# Mutations in a nanobody designed against a bacterial Nudix hydrolase

The target is a putative bacterial hydrolase of the MutT/Nudix family. The site spans strands bearing aromatic, nonpolar and charged side chains, a short helical segment, and loops that offer backbone groups and carboxylates.

Target sequence: MARKILTTRYTPGNLMKRRPASRLLILDPEQRVLLFLFHHTRDALAGERYWATPGGAVESGETFEQAAVRELWEETGIRRQDPGPSLAAQTFNMAMPNGDTVIADERFFVIRVADSAIHTDAWTAHEREVMRDHHWWSRDELLATQDQVYPEQLVEMLWPATGKASTSS

Starting nanobody: QVQLQESGGGLVQAGGSLRLSCAASERTISTYRVGWYRQAPGKEREFVATISNSGKTRYADSVKGRFTISRDNAKNTVYLQMNSLKPEDTAVYYCAASQGPVPGVGGYWGQGTQVTVSS

Structure prediction before any mutation:
Amino acid sequence: MARKILTTRYTPGNLMKRRPASRLLILDPEQRVLLFLFHHTRDALAGERYWATPGGAVESGETFEQAAVRELWEETGIRRQDPGPSLAAQTFNMAMPNGDTVIADERFFVIRVADSAIHTDAWTAHEREVMRDHHWWSRDELLATQDQVYPEQLVEMLWPATGKASTSS
Amino acid sequence: QVQLQESGGGLVQAGGSLRLSCAASERTISTYRVGWYRQAPGKEREFVATISNSGKTRYADSVKGRFTISRDNAKNTVYLQMNSLKPEDTAVYYCAASQGPVPGVGGYWGQGTQVTVSS
């Protein structure tokens, strides 16, 4: 049995690599946002349960926009040629399983859809193991929930309290 | 970049209590989700509790009602209050902190502190 223990090791003096990812803020006509429920039962994260935006890593040779479109199709069955504008970006240092520290470089794209239909036929076997459900969350549900939700500032990204503090690229 | 140090472990009799502390080197732990995990000898590591940036908590079923996770951002510290301890709670307890979806993925880990519960 291969144990994927997430062991953090600080390695001073090394150049930090970027790990880019595209995330999707998918909104239906009722202004609800799509999140997937991750529930780990068999891997090193057994017992972890959280809701997260769709998305994933930018693959070799992709732009953030290309990854956004690819992940949209893979995780929901929705096809677009253009992901639309990036609403937000964030960077942070992230420890990898191999002990390296990388710069996580995430960009969030707003995708507006005509209805709540999604298709999961393209999910990988691992995704099917850990991605147990989906839900279209209203703002009020997100504010009231005790569930863990990623990103933590999702409500502030989608519905800022004062004026439009949009991110621009 | 964030170094975590657990403390507060030890030997305690069943029914007793301990409070674990996870102190971070970085003063802005407030932007991190923090979690406690444990590993008994010969067993896989398991989730115990998490606390988000906003203070929302989640617990493993085996510890609900007995354990309480809390954070003191001014002291850059997260706590695990463990009450009504059972021999089954014997393990090395680790804290982890991350700005990602869960502390256990892409997070920084402490060295661990031993908790031993005798009958």
């Amino acid at each position: 049995m291969a144990r994927k223990i997430l062991t953090t090791r600080y390695t001073p003096g090394n150049l930090m690599k970027r790990r880019p990812a595209s995330r999707l803020l998918i909104l239906d006509p009722e202004q609800r946002v799509l999140l997937f429920l991750f529930h780990h039962t068999r891997d090193a994260l057994a017992g972890e349960r959280y809701w997260a935006t769709p998305g994933g890593a930018v693959e070799s040779g992709e732009t953030f926009e290309q990854a956004a479109v690819r992940e949209l199709w893979e995780e929901t069955g929705i096809r677009r040629q253009d992901p639309g504008p990036s609403l937000a970006a964030q960077t942070f240092n992230m420890a990898m399983p191999n002990g390296d520290t990388v710069i996580a470089d995430e960009r969030f794209f707003v995708i507006r859809v005509a209805d709540s239909a999604i298709h999961t036929d393209a999910w990988t076997a691992h995704e099917r193991e850990v991605m147990r459900d989906h839900h279209w969350w209203s703002r009020d549900e997100l504010l009231a929930t005790q569930d863990q939700v990623y990103p933590e500032q999702l409500v502030e990204m989608l519905w800022p309290a004062t004026g439009k503090a949009s991110t621009s690229s | 970049q964030v170094q975590l140090q657990e403390s507060g472990g030890g030997l305690v009799q069943a029914g007793g209590s301990l409070r674990l502390s996870c102190a971070a080197s970085e003063r802005t732990i407030s932007t991190y989700r923090v979690g406690w995990y444990r590993q008994a000898p010969g067993k896989e590591r398991e989730f115990v509790a998490t606390i988000s940036n906003s203070g929302k908590t989640r617990y493993a079923d085996s510890v609900k009602g007995r354990f309480t996770i809390s954070r003191d951002n001014a002291k850059n510290t997260v706590y695990l209050q463990m009450n009504s301890l059972k021999p089954e709670d014997t393990a090395v307890y680790y804290c982890a902190a991350s700005q990602g979806p869960v502390p256990g993925v892409g997070g920084y880990w402490g060295q661990g502190t031993q908790v031993t519960v005798s009958s």

All structures and outcomes here are computed predictions, and binding has not been measured. Each candidate is compared with the parent, the best design up to that point. Residues are numbered sequentially along each chain, not by an antibody scheme.

## Arginine 33 to serine and lysine 56 to arginine

Arg33 in CDR1 forms a salt bridge with target Glu152 and hydrogen-bonds to the Val149 backbone. Lys56 in CDR2 bonds to target Thr145 and Gln148. The pair is predicted to be very harmful, leaving no reliable binding pose. Losing the charge pairing is a plausible cause, though neither mutation is isolated.

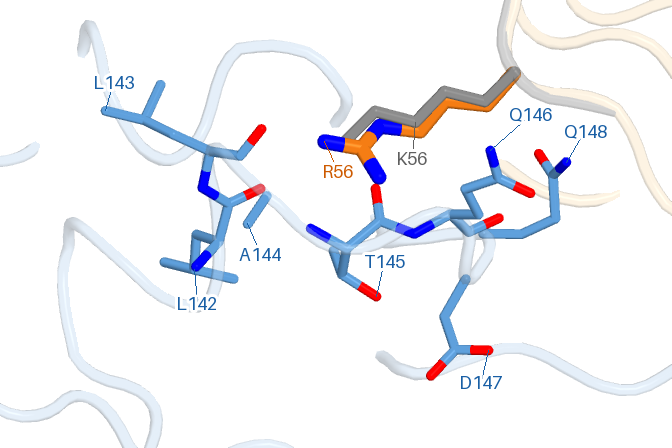
Lysine 56 to arginine near target Thr145 and Gln146, with the old side chain gray, the new one orange and target residues blue. Throughout, dashed lines are the polar contacts of just the one model drawn; the text counts only contacts that most of the models share.

## Proline 101 to valine

Pro101 in CDR3 rests against target Tyr50 and Tyr150. Valine brings a large predicted loss, and the nanobody cannot be placed with confidence. Both residues are nonpolar, so proline's ring shape or backbone restraint probably matters.

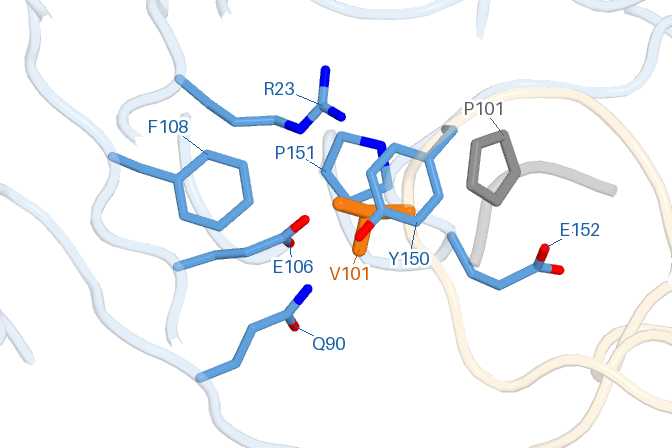
Proline 101 to valine, with target Tyr150 and Pro151.

## Threonine 57 to asparagine and valine 102 to leucine

Thr57 in CDR2 only grazes target Gln146 and Gln148, while Val102 in CDR3 lies against target Glu48 and Tyr50. The result is a predicted gain, and this candidate becomes the parent. The Asn57 backbone bonds to target Gln146, Leu102 also reaches target Leu45, and nanobody Lys56 gains a bond to the target's Leu143 backbone. These additions may outweigh contacts lost with target Gly47 and Ala95.

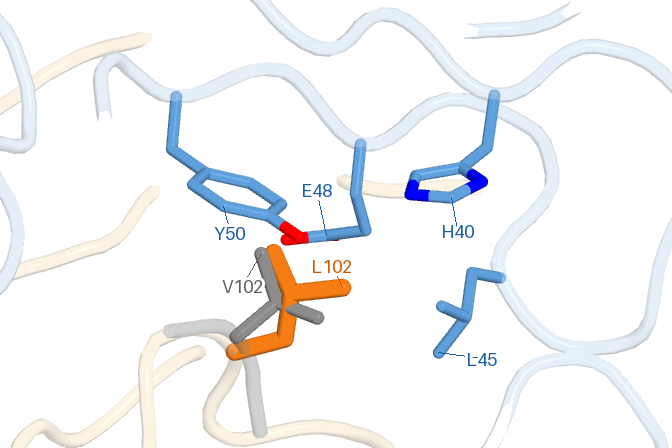
Valine 102 to leucine, with target Leu45, Glu48 and Tyr50.

## Glycine 100 to histidine

Gly100 in CDR3 lightly contacts target Phe92 and Tyr150. Histidine is predicted to be very harmful. No dependable pose emerges, perhaps because the loop needs glycine's flexibility or lacks room for a ring.

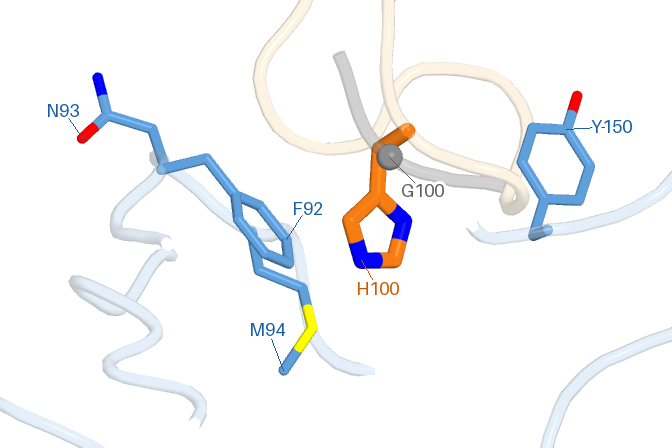
Glycine 100 to histidine, with target Phe92 and Tyr150.

## Glycine 106 to asparagine

Gly106 in CDR3 skims target Asn93, Ala95 and Thr101. This mutation is predicted to be helpful and is carried forward. Asn106 packs against target Met94 and hydrogen-bonds to the Ala95 backbone. Its short amide likely fastens CDR3 to this strand.

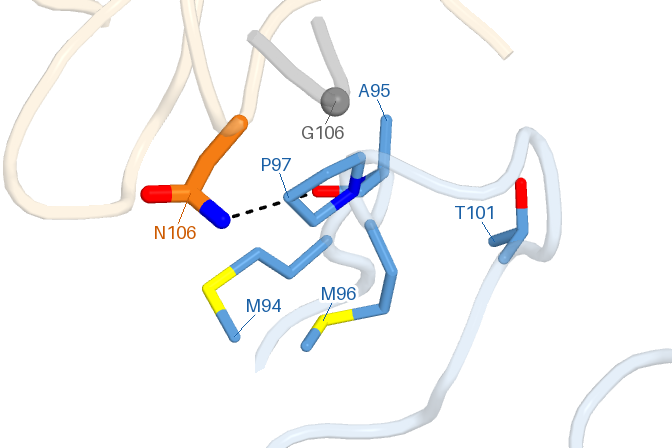
Glycine 106 to asparagine, with target Met94 and Ala95.

## Glycine 104 to tyrosine

Gly104 in CDR3 has little contact with target Leu45 and Glu48. A large predicted loss follows the mutation, and the pose becomes uncertain. The bulky ring may crowd the interface or distort the loop.

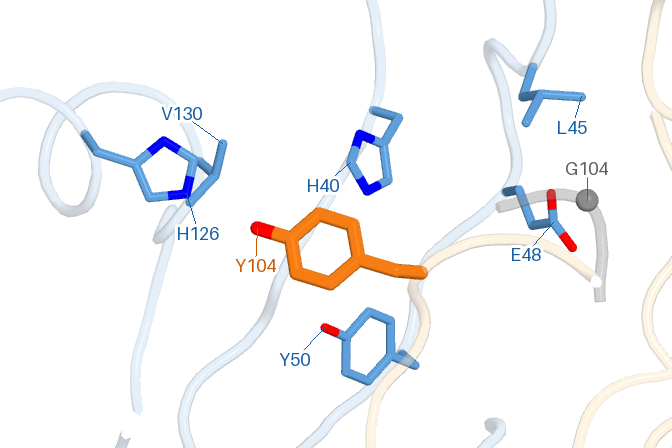
Glycine 104 to tyrosine, with target Leu45 and Glu48.

## Leucine 102 to valine and valine 105 to isoleucine

In CDR3, Leu102 sits against target Glu48 and Tyr50, and Val105 against target Pro97. Together the mutations give a predicted gain, and both enter the parent. The restored Val102 keeps the same partners, while Ile105 spans target His40 and Pro97. Isoleucine's extra carbon may improve packing, but its effect is not tested alone.

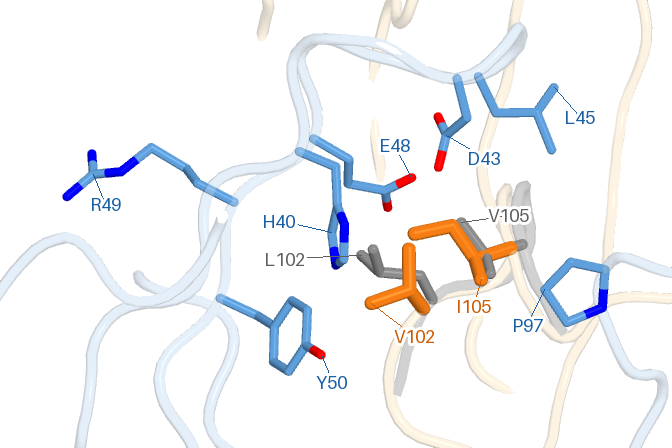
Leucine 102 to valine and valine 105 to isoleucine, with target His40, Tyr50 and Pro97.

## Glycine 55 to tyrosine and arginine 58 to alanine

In CDR2, Gly55 brushes target Gln146. Arg58 forms a salt bridge with target Asp147 and lies against target Arg49 despite their like charges. The predicted loss is large. The pose shifts, with Tyr55 meeting target Val149, Pro151 and Glu152 and Ala58 contributing little. The new contacts apparently cannot replace the salt bridge and the lost bonds from nanobody Lys56 to target Leu143 and Thr145.

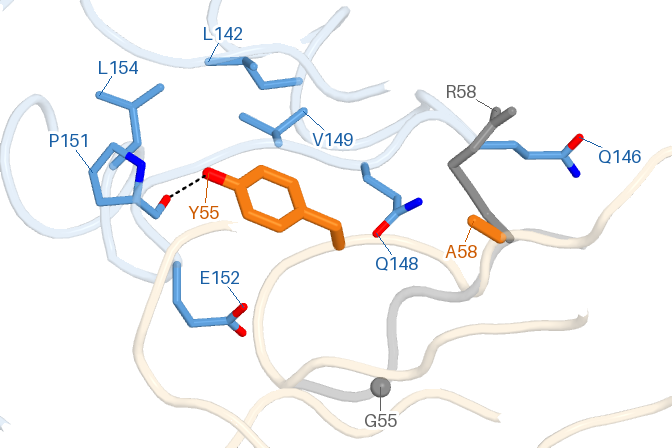
Glycine 55 to tyrosine and arginine 58 to alanine, with target Gln146, Val149 and Glu152.

## Serine 52 to asparagine and tyrosine 108 to isoleucine

Ser52 in CDR2 makes marginal contact with target Gln148 and Glu152, and Tyr108 in CDR3 covers target Ala95 and Thr101. This candidate is predicted to be harmful. Asn52 bonds to target Glu152, but nanobody Ser54 stops doing so, and Ile108 has no steady partner. Either disruption could explain the result.

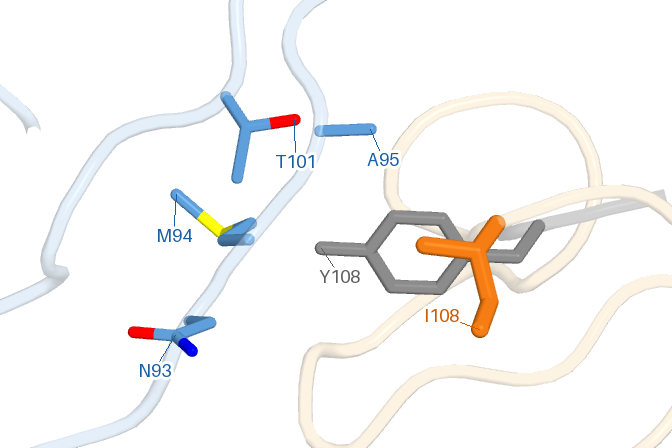
Tyrosine 108 to isoleucine, with target Ala95 and Thr101.

## Asparagine 53 to proline and asparagine 106 to alanine

Asn53 in CDR2 leans on target Glu152, while Asn106 engages target Met94 and Ala95. Replacing both yields a predicted loss. Pro53 and Ala106 retain the packing, but hydrogen bonds to target Ala95, Leu143 and Gln146 disappear, which likely contributes.

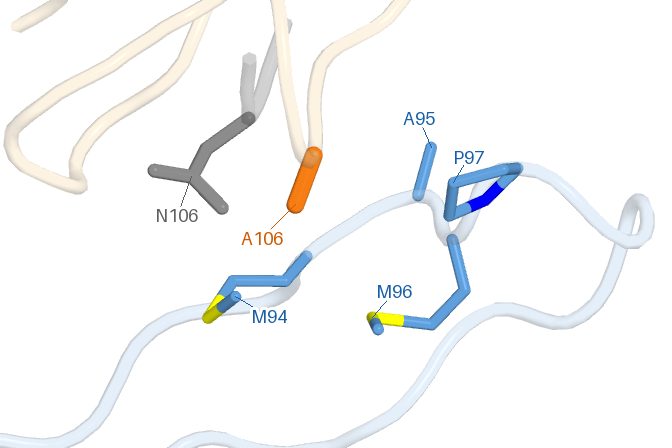
Asparagine 106 to alanine, with target Met94 and Ala95.

## Asparagine 57 to threonine and glutamine 99 to histidine

Asn57 bonds through its backbone to target Gln146, and Gln99 in CDR3 contacts target Phe92. The combination is predicted to be harmful. His99 still meets Phe92, but the Gln146 bond is gone, as is the bond from nanobody Lys56 to target Leu143. This suggests that Asn57 helps position CDR2, although histidine may carry its own cost.

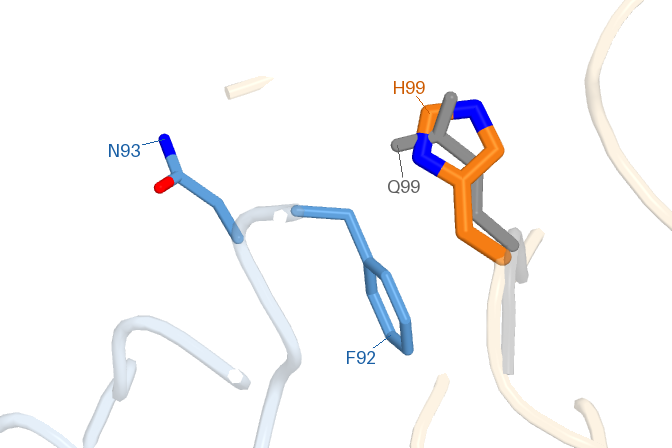
Glutamine 99 to histidine, with target Phe92 and Asn93.

## Asparagine 53 to histidine and proline 101 to valine

Asn53 touches target Glu152, and Pro101 meets target Tyr50 and Tyr150. The candidate shows a large predicted loss and has no credible pose. Val101 alone behaves similarly, so it may be sufficient to explain this.

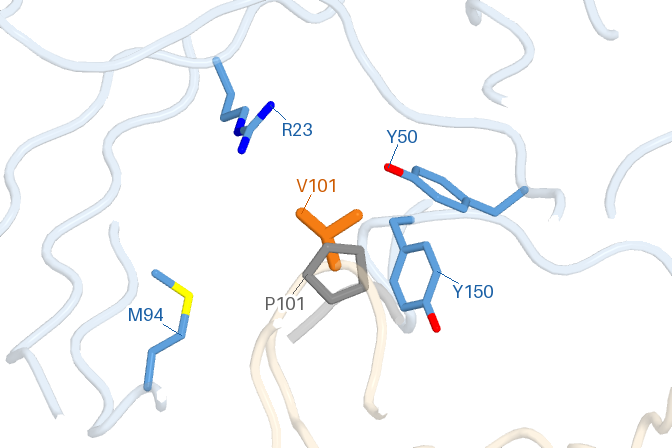
Proline 101 to valine, with target Tyr50 and Tyr150.

## Serine 52 to aspartate and glycine 104 to arginine

Ser52 grazes target Gln148 and Glu152, as Gly104 does target Leu45 and Glu48. Adding these charges is predicted to be very harmful. With the pose unresolved, contacts offer no explanation, but Asp52 might repel target Glu152 and Arg104 might strain CDR3.

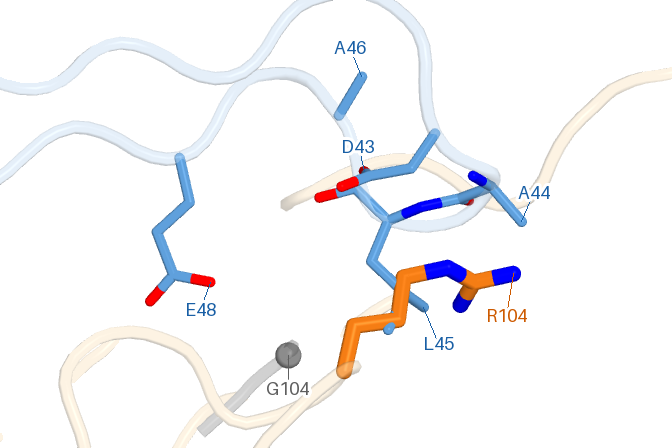
Glycine 104 to arginine, with target Asp43, Leu45 and Glu48.

## Tyrosine 108 to leucine

Tyr108 lies across target Ala95 and Thr101. Leucine produces a predicted loss. It contacts target Tyr10 instead, suggesting that a broad ring suits the strand surface better than a branched side chain.

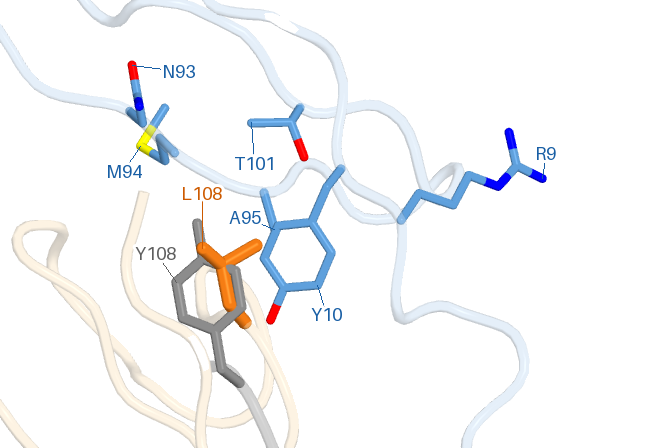
Tyrosine 108 to leucine, with target Tyr10, Ala95 and Thr101.

## Serine 54 to arginine and tyrosine 108 to asparagine

Ser54 in CDR2 bonds to target Glu152 through its backbone and hydroxyl, and Tyr108 rests on target Ala95 and Thr101. The outcome is a large predicted loss, without a trustworthy pose. Removing both hydroxyl and ring probably weakens separate parts of the interface.

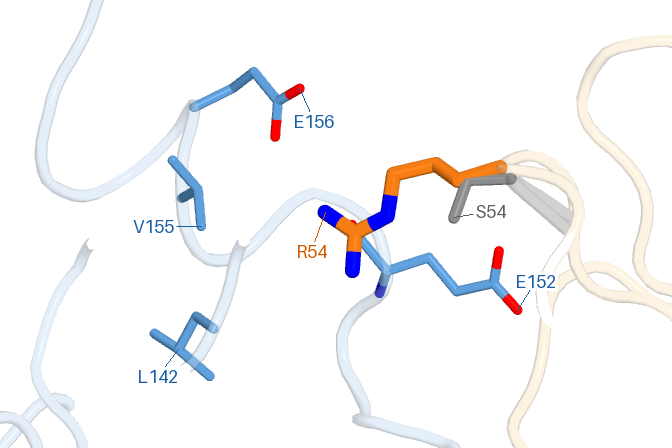
Serine 54 to arginine, with target Glu152 and Glu156.

## Glycine 107 to proline

Gly107 in CDR3 scarcely reaches target Ala95. Proline is predicted to be very harmful, and placement becomes unreliable. Its rigid backbone may displace the neighboring nanobody residues Asn106 and Tyr108.

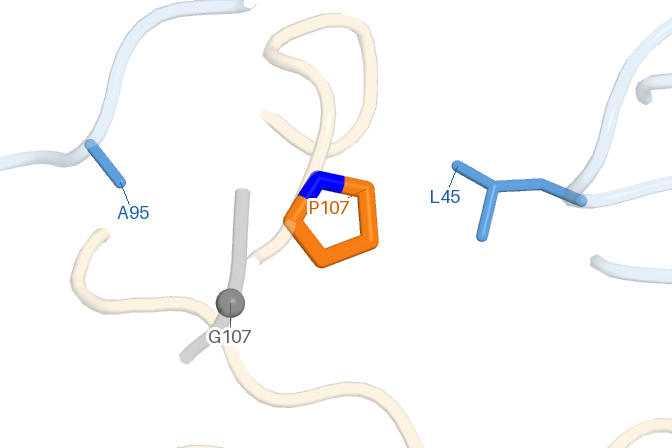
Glycine 107 to proline, with target Leu45 and Ala95.

## Arginine 33 to serine and asparagine 106 to alanine

Arg33 links target Gln148, Val149 and Glu152, while Asn106 holds target Met94 and Ala95. Shortening both causes a large predicted loss, with no well-defined pose. Both candidates containing Ser33 behave this way, which implicates the arginine without isolating it.

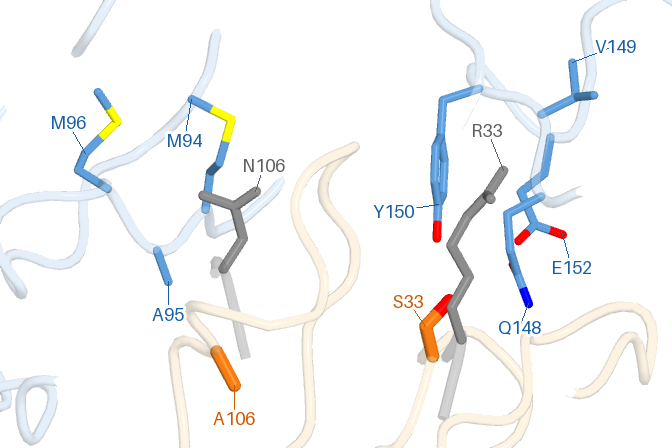
Arginine 33 to serine and asparagine 106 to alanine, with target Ala95, Val149 and Glu152.

## The best design and what the predictions favor

The best design carries threonine 57 to asparagine, valine 105 to isoleucine and glycine 106 to asparagine. It shows a large predicted gain over the start, and its interface is modelled with moderate confidence.

Final nanobody: QVQLQESGGGLVQAGGSLRLSCAASERTISTYRVGWYRQAPGKEREFVATISNSGKNRYADSVKGRFTISRDNAKNTVYLQMNSLKPEDTAVYYCAASQGPVPGINGYWGQGTQVTVSS

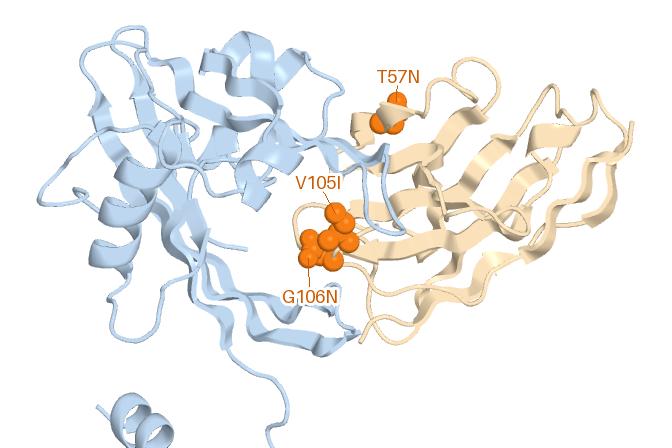
The final complex, with the target pale blue, the nanobody pale orange and side chains that differ from the start as orange spheres.

Along the target segment from Leu143 to Glu152, the predictions favor polar nanobody side chains: Arg33 and Arg58 for the carboxylates, a small hydroxyl at Ser54, and Lys56 and Asn57 for backbone-mediated hydrogen bonds. Support for these comes from paired mutations. Framework residues Tyr37 and Phe47 contact target Glu48 but are untested.

In CDR3, the predictions favor Pro101 against the target's tyrosines, aliphatic residues at 102 and 105, an amide at 106 for the target's Ala95 backbone, and a tyrosine ring at 108. They disfavor valine at 101, leucine at 108, bulky replacements for Gly100 or Gly104, and proline in place of Gly107.